Scientist: The target is an aldolase/citrate lyase family protein from Gammaproteobacteria, possibly just one domain. Where does our nanobody sit?

Colleague: Along the target's strand and loop from Val59 to Val67, beside a helix carrying Leu73 and Asp77. Every structure and change in binding here comes from computation rather than measurement.

Scientist: The target sequence is: LIIDLEDSIPLAQKEAARALVPGIVERFRAQGRSDVMVRINQPLELAVRDLEAAVIAGVDAIKITKVEGPEHLRLLDEMVT

The starting nanobody, numbered sequentially rather than by an antibody scheme, is: QVQLQESGGGLVQAGGSLRLSCAASGGITSFLAMAWFRQAPGKAREFAAGISHNGRRTDYEDSVKGRFTISRDNAKNTMYLQMNSLKPEDTAVYYCAADYALILRGGRPEEEWDYWGKGTQVTVSS

Predicted starting complex, target first:
Amino acid sequence: LIIDLEDSIPLAQKEAARALVPGIVERFRAQGRSDVMVRINQPLELAVRDLEAAVIAGVDAIKITKVEGPEHLRLLDEMVT
Amino acid sequence: QVQLQESGGGLVQAGGSLRLSCAASGGITSFLAMAWFRQAPGKAREFAAGISHNGRRTDYEDSVKGRFTISRDNAKNTMYLQMNSLKPEDTAVYYCAADYALILRGGRPEEEWDYWGKGTQVTVSS
């Protein structure tokens, strides 16, 4: 399962979508799901807020969109560790 | 673009061992999450084992746990699958998969992976 905060959500609605993430994750965890992924936005200002919502118990992976280079990945990895 | 090449498949007797390799190139290979999937004749492609970009997290499908070991050598941009105590039901085409994801835990299904190799055949005879 992919919870998409990036392409499927208009900018004006991303904050509201972030607010829904914990409830969606808890519901799937209660069903025993172990395949929950969240796709985050590329711009760092958005990605920081996406990670605040998505790095919670029950999220199995964070999908990175449009990788810009090794420093981009290293920064995001540090934020979730 | 990321390219993946499997090797190490072949014919082996039940109880035997094989080591599969997947060489990655064409991208920021040291940050790829990677996995092995397998597809038996007439069946869907299924997750077998996965490993995070830094090797610190691994995950295994229940039927291979304790028999298969996934590992990686980022200096060589290569992921491995050590398959011990092989059974006829392990006969399948084995595929290397990769993507840019931060693995927090657990395996991910086939549709969540972006890059795929062509596969290598493993045949376990009785």

What happens with A33P in CDR1, plus Y100E and G106S in CDR3?

Colleague: The modelled interface improves, and all three are kept. Glu100 retains tyrosine's backbone hydrogen bond with the target's Ile64 and trades packing on Leu73 for a hydrogen bond to Val67's backbone. Pro33 only grazes Leu73, and Ser106 makes no lasting contact. The credit can't be divided.

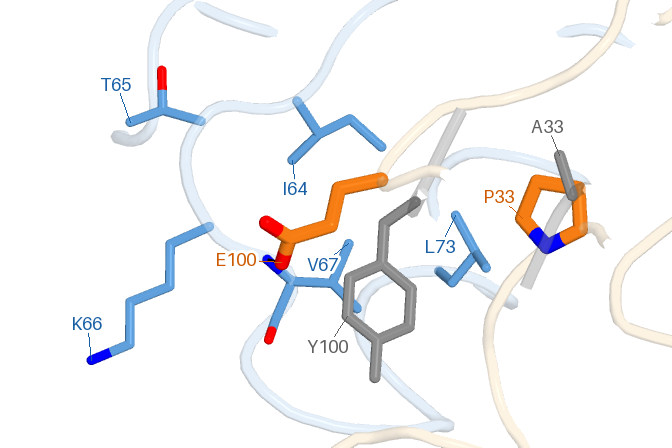
Y100E and A33P near target Ile64, Val67 and Leu73, with old side chains gray, new ones orange and target residues blue. These views use one predicted model apiece and draw its polar contacts as dashes; the text follows the consensus of the predictions, so the two can differ.

Scientist: And E112N, in CDR3?

Colleague: Predicted binding is essentially unchanged, so it isn't adopted. Asparagine still rests on the target's Met37 but lacks glutamate's hydrogen bond to Leu1's backbone, which seems dispensable.

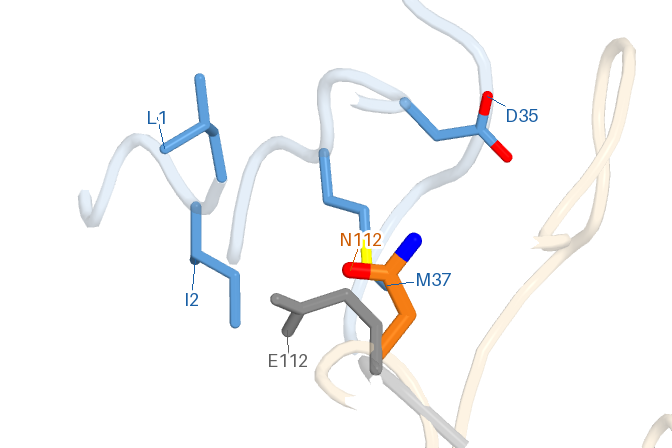
E112N near target Leu1 and Met37.

Scientist: What about E100Y with I103G, both in CDR3?

Colleague: That scores far below the best design so far, with no reliable pose. Glu100 was hydrogen bonding to the target's backbone, while Ile103 merely brushed Asp60 and Ala61. Glycine might loosen the loop, but either change could be responsible.

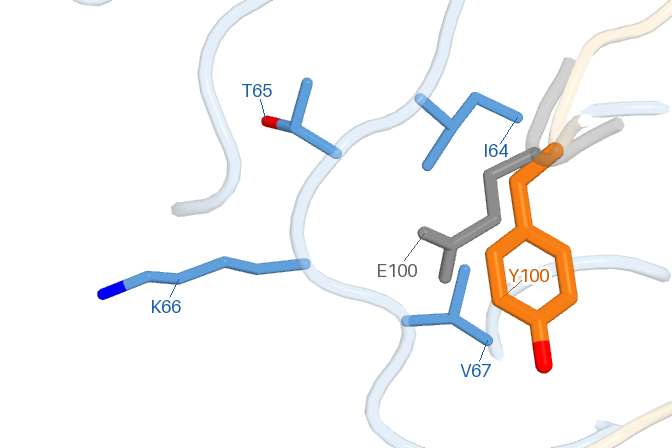
E100Y beside target Ile64 to Val67.

Scientist: How does P109R fare, further along CDR3?

Colleague: It is predicted to be harmless, but isn't kept. Arginine lies against the target's Asp35 as proline did, forming no salt bridge despite the opposite charges.

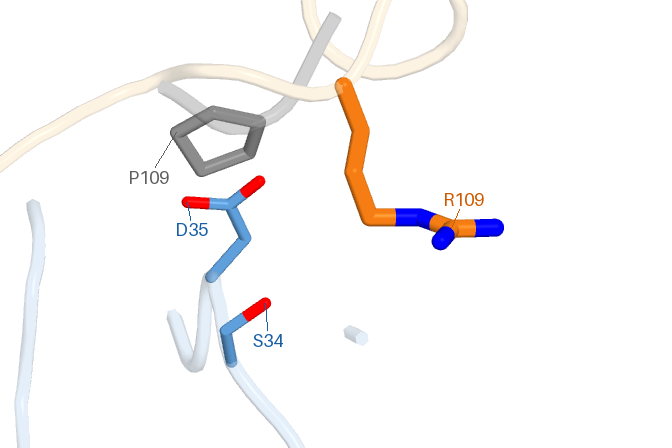
P109R near target Ser34 and Asp35.

Scientist: And I28V, in CDR1?

Colleague: The modelled interaction holds steady, so Ile28 stays. Both side chains touch the target's Val67, and the extra carbon apparently matters little.

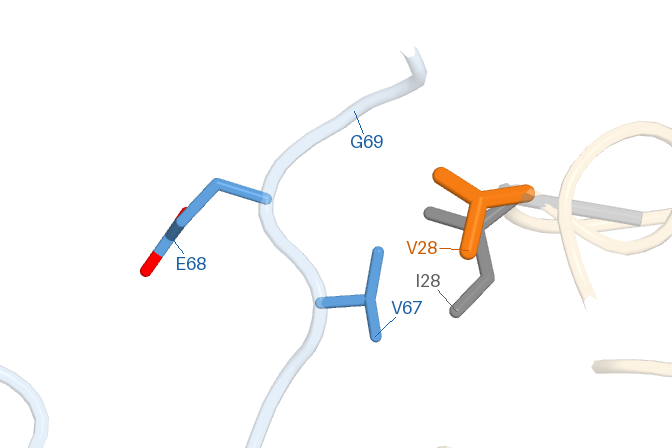
I28V near target Val67 to Gly69.

Scientist: Suppose F31H in CDR1 accompanies E112N?

Colleague: The modelled interaction gets stronger, and both are carried forward. Histidine sits on the target's Pro70 like phenylalanine, and Asn112 again keeps Met37 while losing Leu1. Since E112N alone was neutral, F31H or the pairing probably helps, though the contacts don't show how.

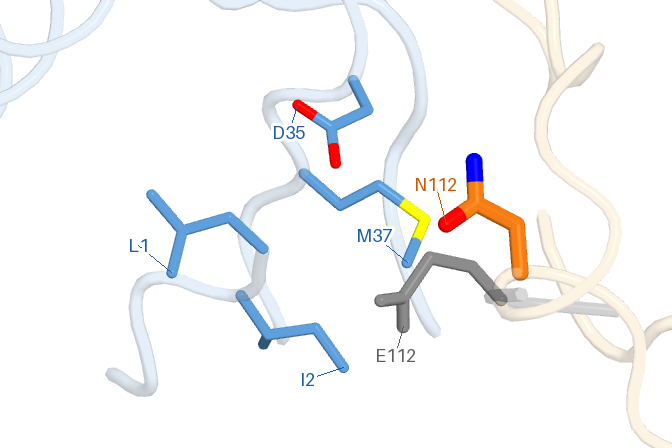
E112N near target Leu1, Asp35 and Met37.

Scientist: What does I103F do in CDR3?

Colleague: It is predicted to be harmful. Isoleucine's light touch on the target's Asp60 and Ala61 disappears, and the ring finds no stable partner. Other binder residues gain packing, so the cause is unclear.

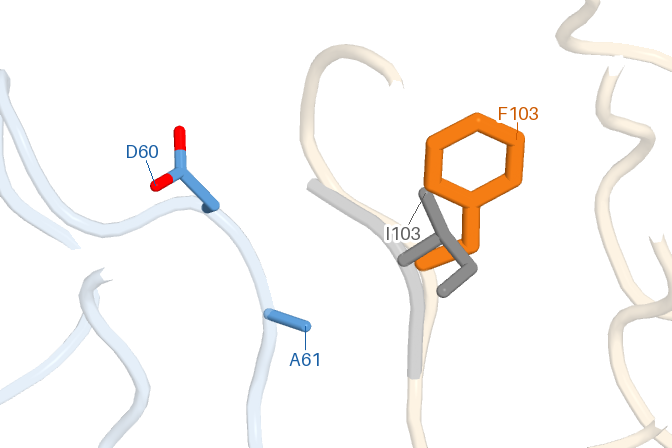
I103F near target Asp60 and Ala61.

Scientist: And restoring two starting residues, with E100Y and N112E?

Colleague: The modelled interface deteriorates sharply, leaving no trustworthy pose to compare with the earlier contacts at target Ile64, Val67 and Met37. Swapping position 112 alone mattered little before, so I suspect the tyrosine, although the starting design accommodated it.

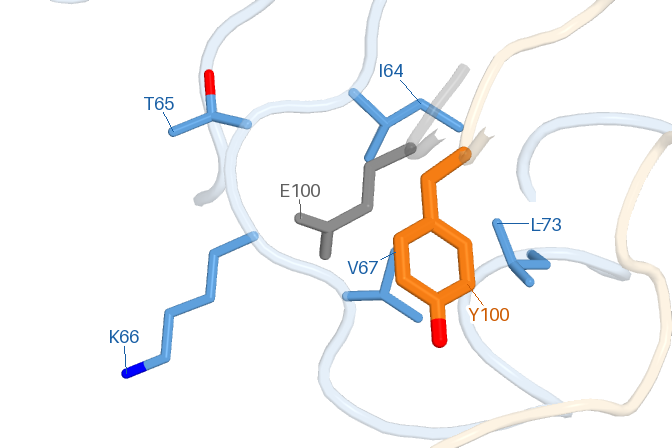
E100Y near target Ile64, Val67 and Leu73.

Scientist: How about E100Q, R105T and P109G, all in CDR3?

Colleague: Predicted binding is reduced. Gln100 preserves glutamate's hydrogen bonds, and Gly109 swaps packing on the target's Asp35 for a backbone hydrogen bond. Thr105 still hydrogen bonds to the target's Asp60 but loses arginine's salt bridge, a plausible cost that this variant doesn't isolate.

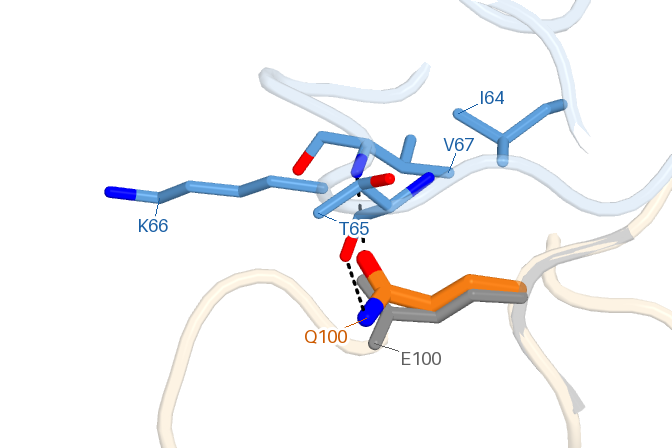
E100Q beside target Ile64 to Val67.

Scientist: What of L102N, mid-CDR3?

Colleague: The modelled interaction gets much weaker, and no dependable pose emerges. Leucine paired its backbone with the target's Ile62 while its side chain lay against Leu76 and Asp77. A polar amide probably suits that space between strand and helix poorly.

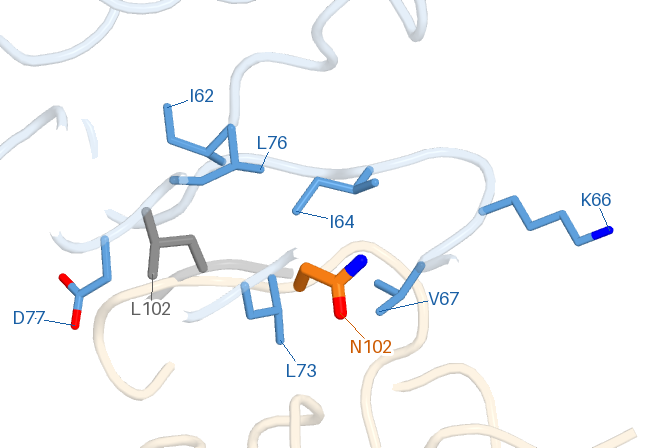
L102N, laid onto the earlier design's pose, near target Ile62, Leu76 and Asp77.

Scientist: And L104F, two residues along?

Colleague: It scores far below the best design so far. Leucine nestled against the target's Val55, Asp60 and Ile62, with a backbone hydrogen bond to Asp60. Phenylalanine only skims Asp60, suggesting the ring is too bulky to fit.

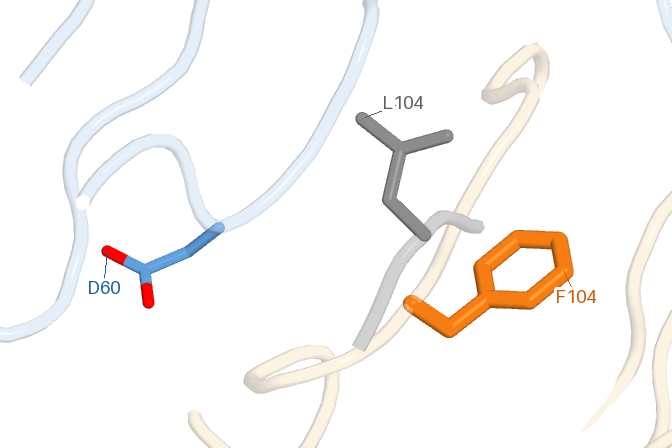
L104F near target Asp60, with the old binder laid onto the new pose.

Scientist: What happens in CDR2 with H53T?

Colleague: Predicted binding is greatly reduced. Histidine touched the target's Leu73 and hydrogen bonded to Asp77. Threonine keeps only Leu73, presumably being too short to reach the carboxylate. The binder's Glu100 also loses its bond to Val67.

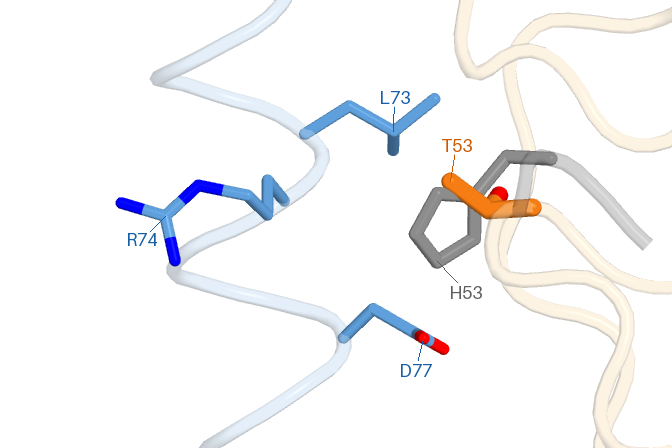
H53T near target Leu73 and Asp77.

Scientist: And P109R on the present background?

Colleague: Here it is predicted to be helpful, and it is kept. The backbones of Arg109 and Arg108 now hydrogen bond to the target's Asp35, and the binder's Glu111 no longer sits near that like charge. Unlike proline, arginine has a backbone NH to donate. Its earlier neutral result suggests the benefit depends on His31, Asn112 or both.

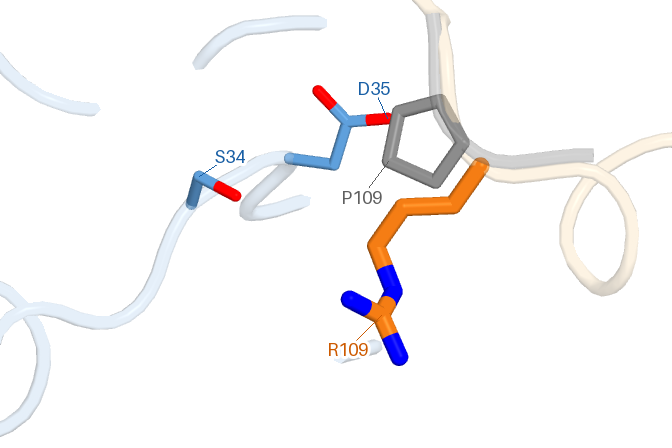
P109R beside target Ser34 and Asp35.

Scientist: What about R57S in CDR2 with W113F in CDR3?

Colleague: The modelled interface deteriorates badly, and the pose becomes uncertain. Arg57 had a salt bridge to the target's Asp77, which serine cannot form. Trp113 had no lasting target contact.

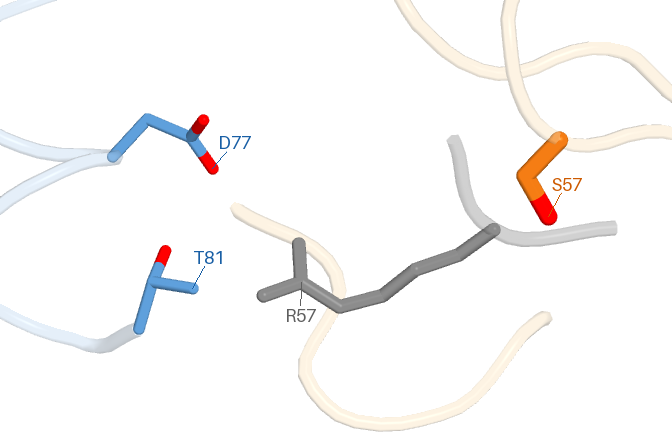
R57S near target Asp77 and Thr81.

Scientist: And R57S alone?

Colleague: Predicted binding is reduced, though less severely. Serine loses the salt bridge and makes no steady contact instead. W113F therefore probably added to the previous loss, perhaps by disturbing the loop's support.

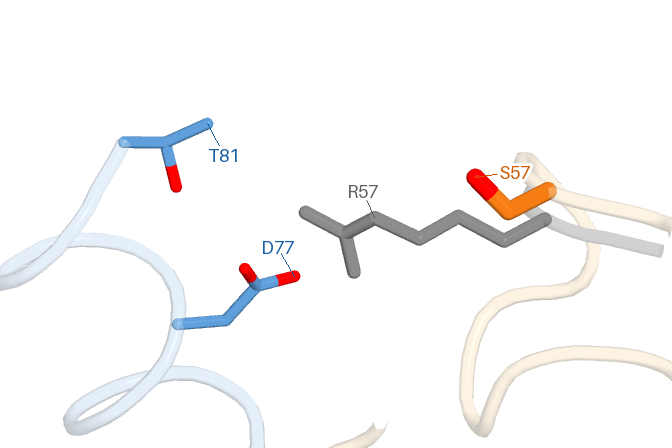
R57S alone, near target Asp77 and Thr81.

Scientist: How do P33I in CDR1 and G107K in CDR3 fare?

Colleague: Together they are predicted to be very harmful. Ile33 loses proline's faint contact with the target's Leu73. Where glycine grazed Asp35, lysine reaches the target's Met37 and Ala61 but approaches the positive Lys63. The binder's His53 also loses its bond to Asp77. Repulsion or altered loop shapes could each contribute.

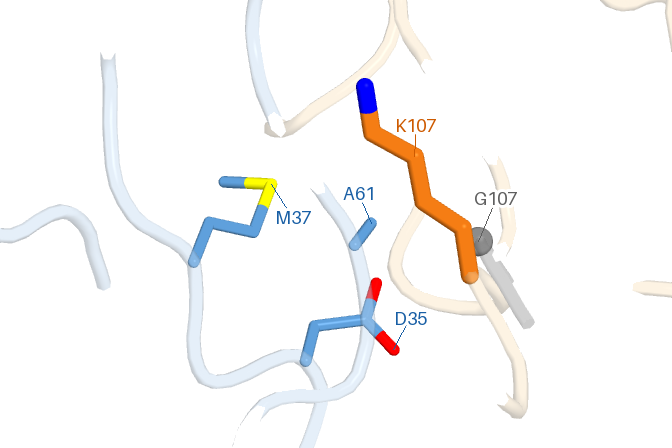
G107K near target Asp35, Met37 and Ala61.

Scientist: And R57T in CDR2 with D99E and E100Y in CDR3?

Colleague: The modelled interaction gets far weaker. Thr57 gives up the salt bridge to the target's Asp77. Glu99 keeps aspartate's salt bridge to Lys63 but not its packing, and Tyr100 loses the hydrogen bond to Val67. The losses at 57 and 100 echo earlier variants, while D99E can't be judged separately.

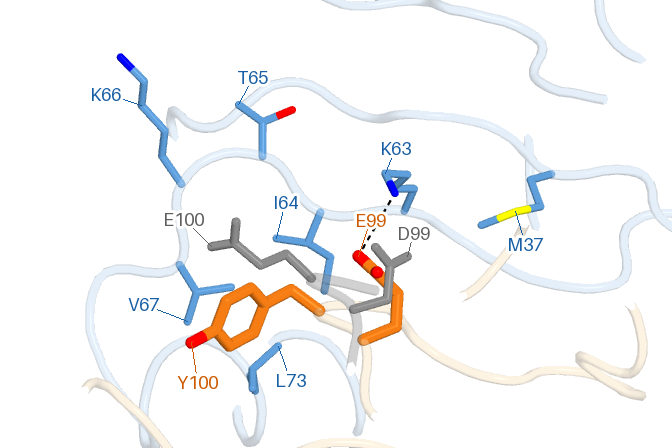
E100Y and D99E near target Lys63 to Val67.

Scientist: What does L104T do?

Colleague: It scores below the best design so far. Threonine keeps the backbone pairing and adds hydrogen bonds to the backbone of target Val59 and Asp60, but loses leucine's packing, including on Val55 and Ile62. Polar bonds apparently cannot replace that hydrophobic fit.

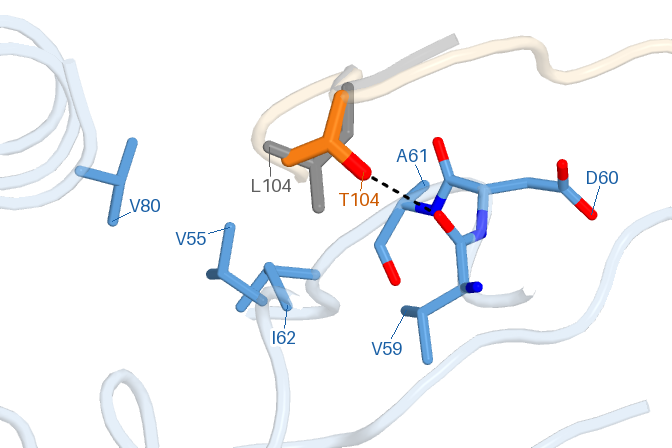
L104T near target Val55, Val59, Asp60 and Ile62.

Scientist: Which design is best overall?

Colleague: The one carrying F31H, A33P, Y100E, G106S, P109R and E112N. Its predicted binding is greatly improved over the start, and its interface is confidently modelled.

Its sequence is: QVQLQESGGGLVQAGGSLRLSCAASGGITSHLPMAWFRQAPGKAREFAAGISHNGRRTDYEDSVKGRFTISRDNAKNTMYLQMNSLKPEDTAVYYCAADEALILRSGRREENWDYWGKGTQVTVSS

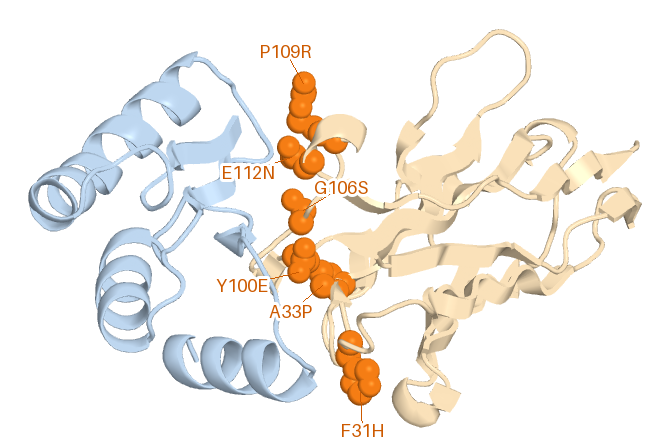
The final complex, with the target pale blue, the binder pale orange and side chains that differ from the start as orange spheres.

Scientist: So what does this target want from a binder?

Colleague: The predictions favor a CDR3 whose backbone pairs with the target's Asp60, Ile62 and Ile64, with leucines at 102 and 104 filling the neighboring hydrophobic surface. The target's Asp77 is best met by a hydrogen-bonding His53 and a long, positive Arg57.

They also favor Glu100 against the target's Val67 loop and, in this background, Arg109 offering its backbone to Asp35. Asp99 and Asp114 pair with the target's Lys63, and Arg105 with Asp60, though none is tested alone.

They disfavor polar replacements for either leucine, phenylalanine at 103 or 104, and short side chains at 53 or 57. Restoring Tyr100 and placing lysine near the target's Lys63 also look risky, but that evidence comes only from combined changes.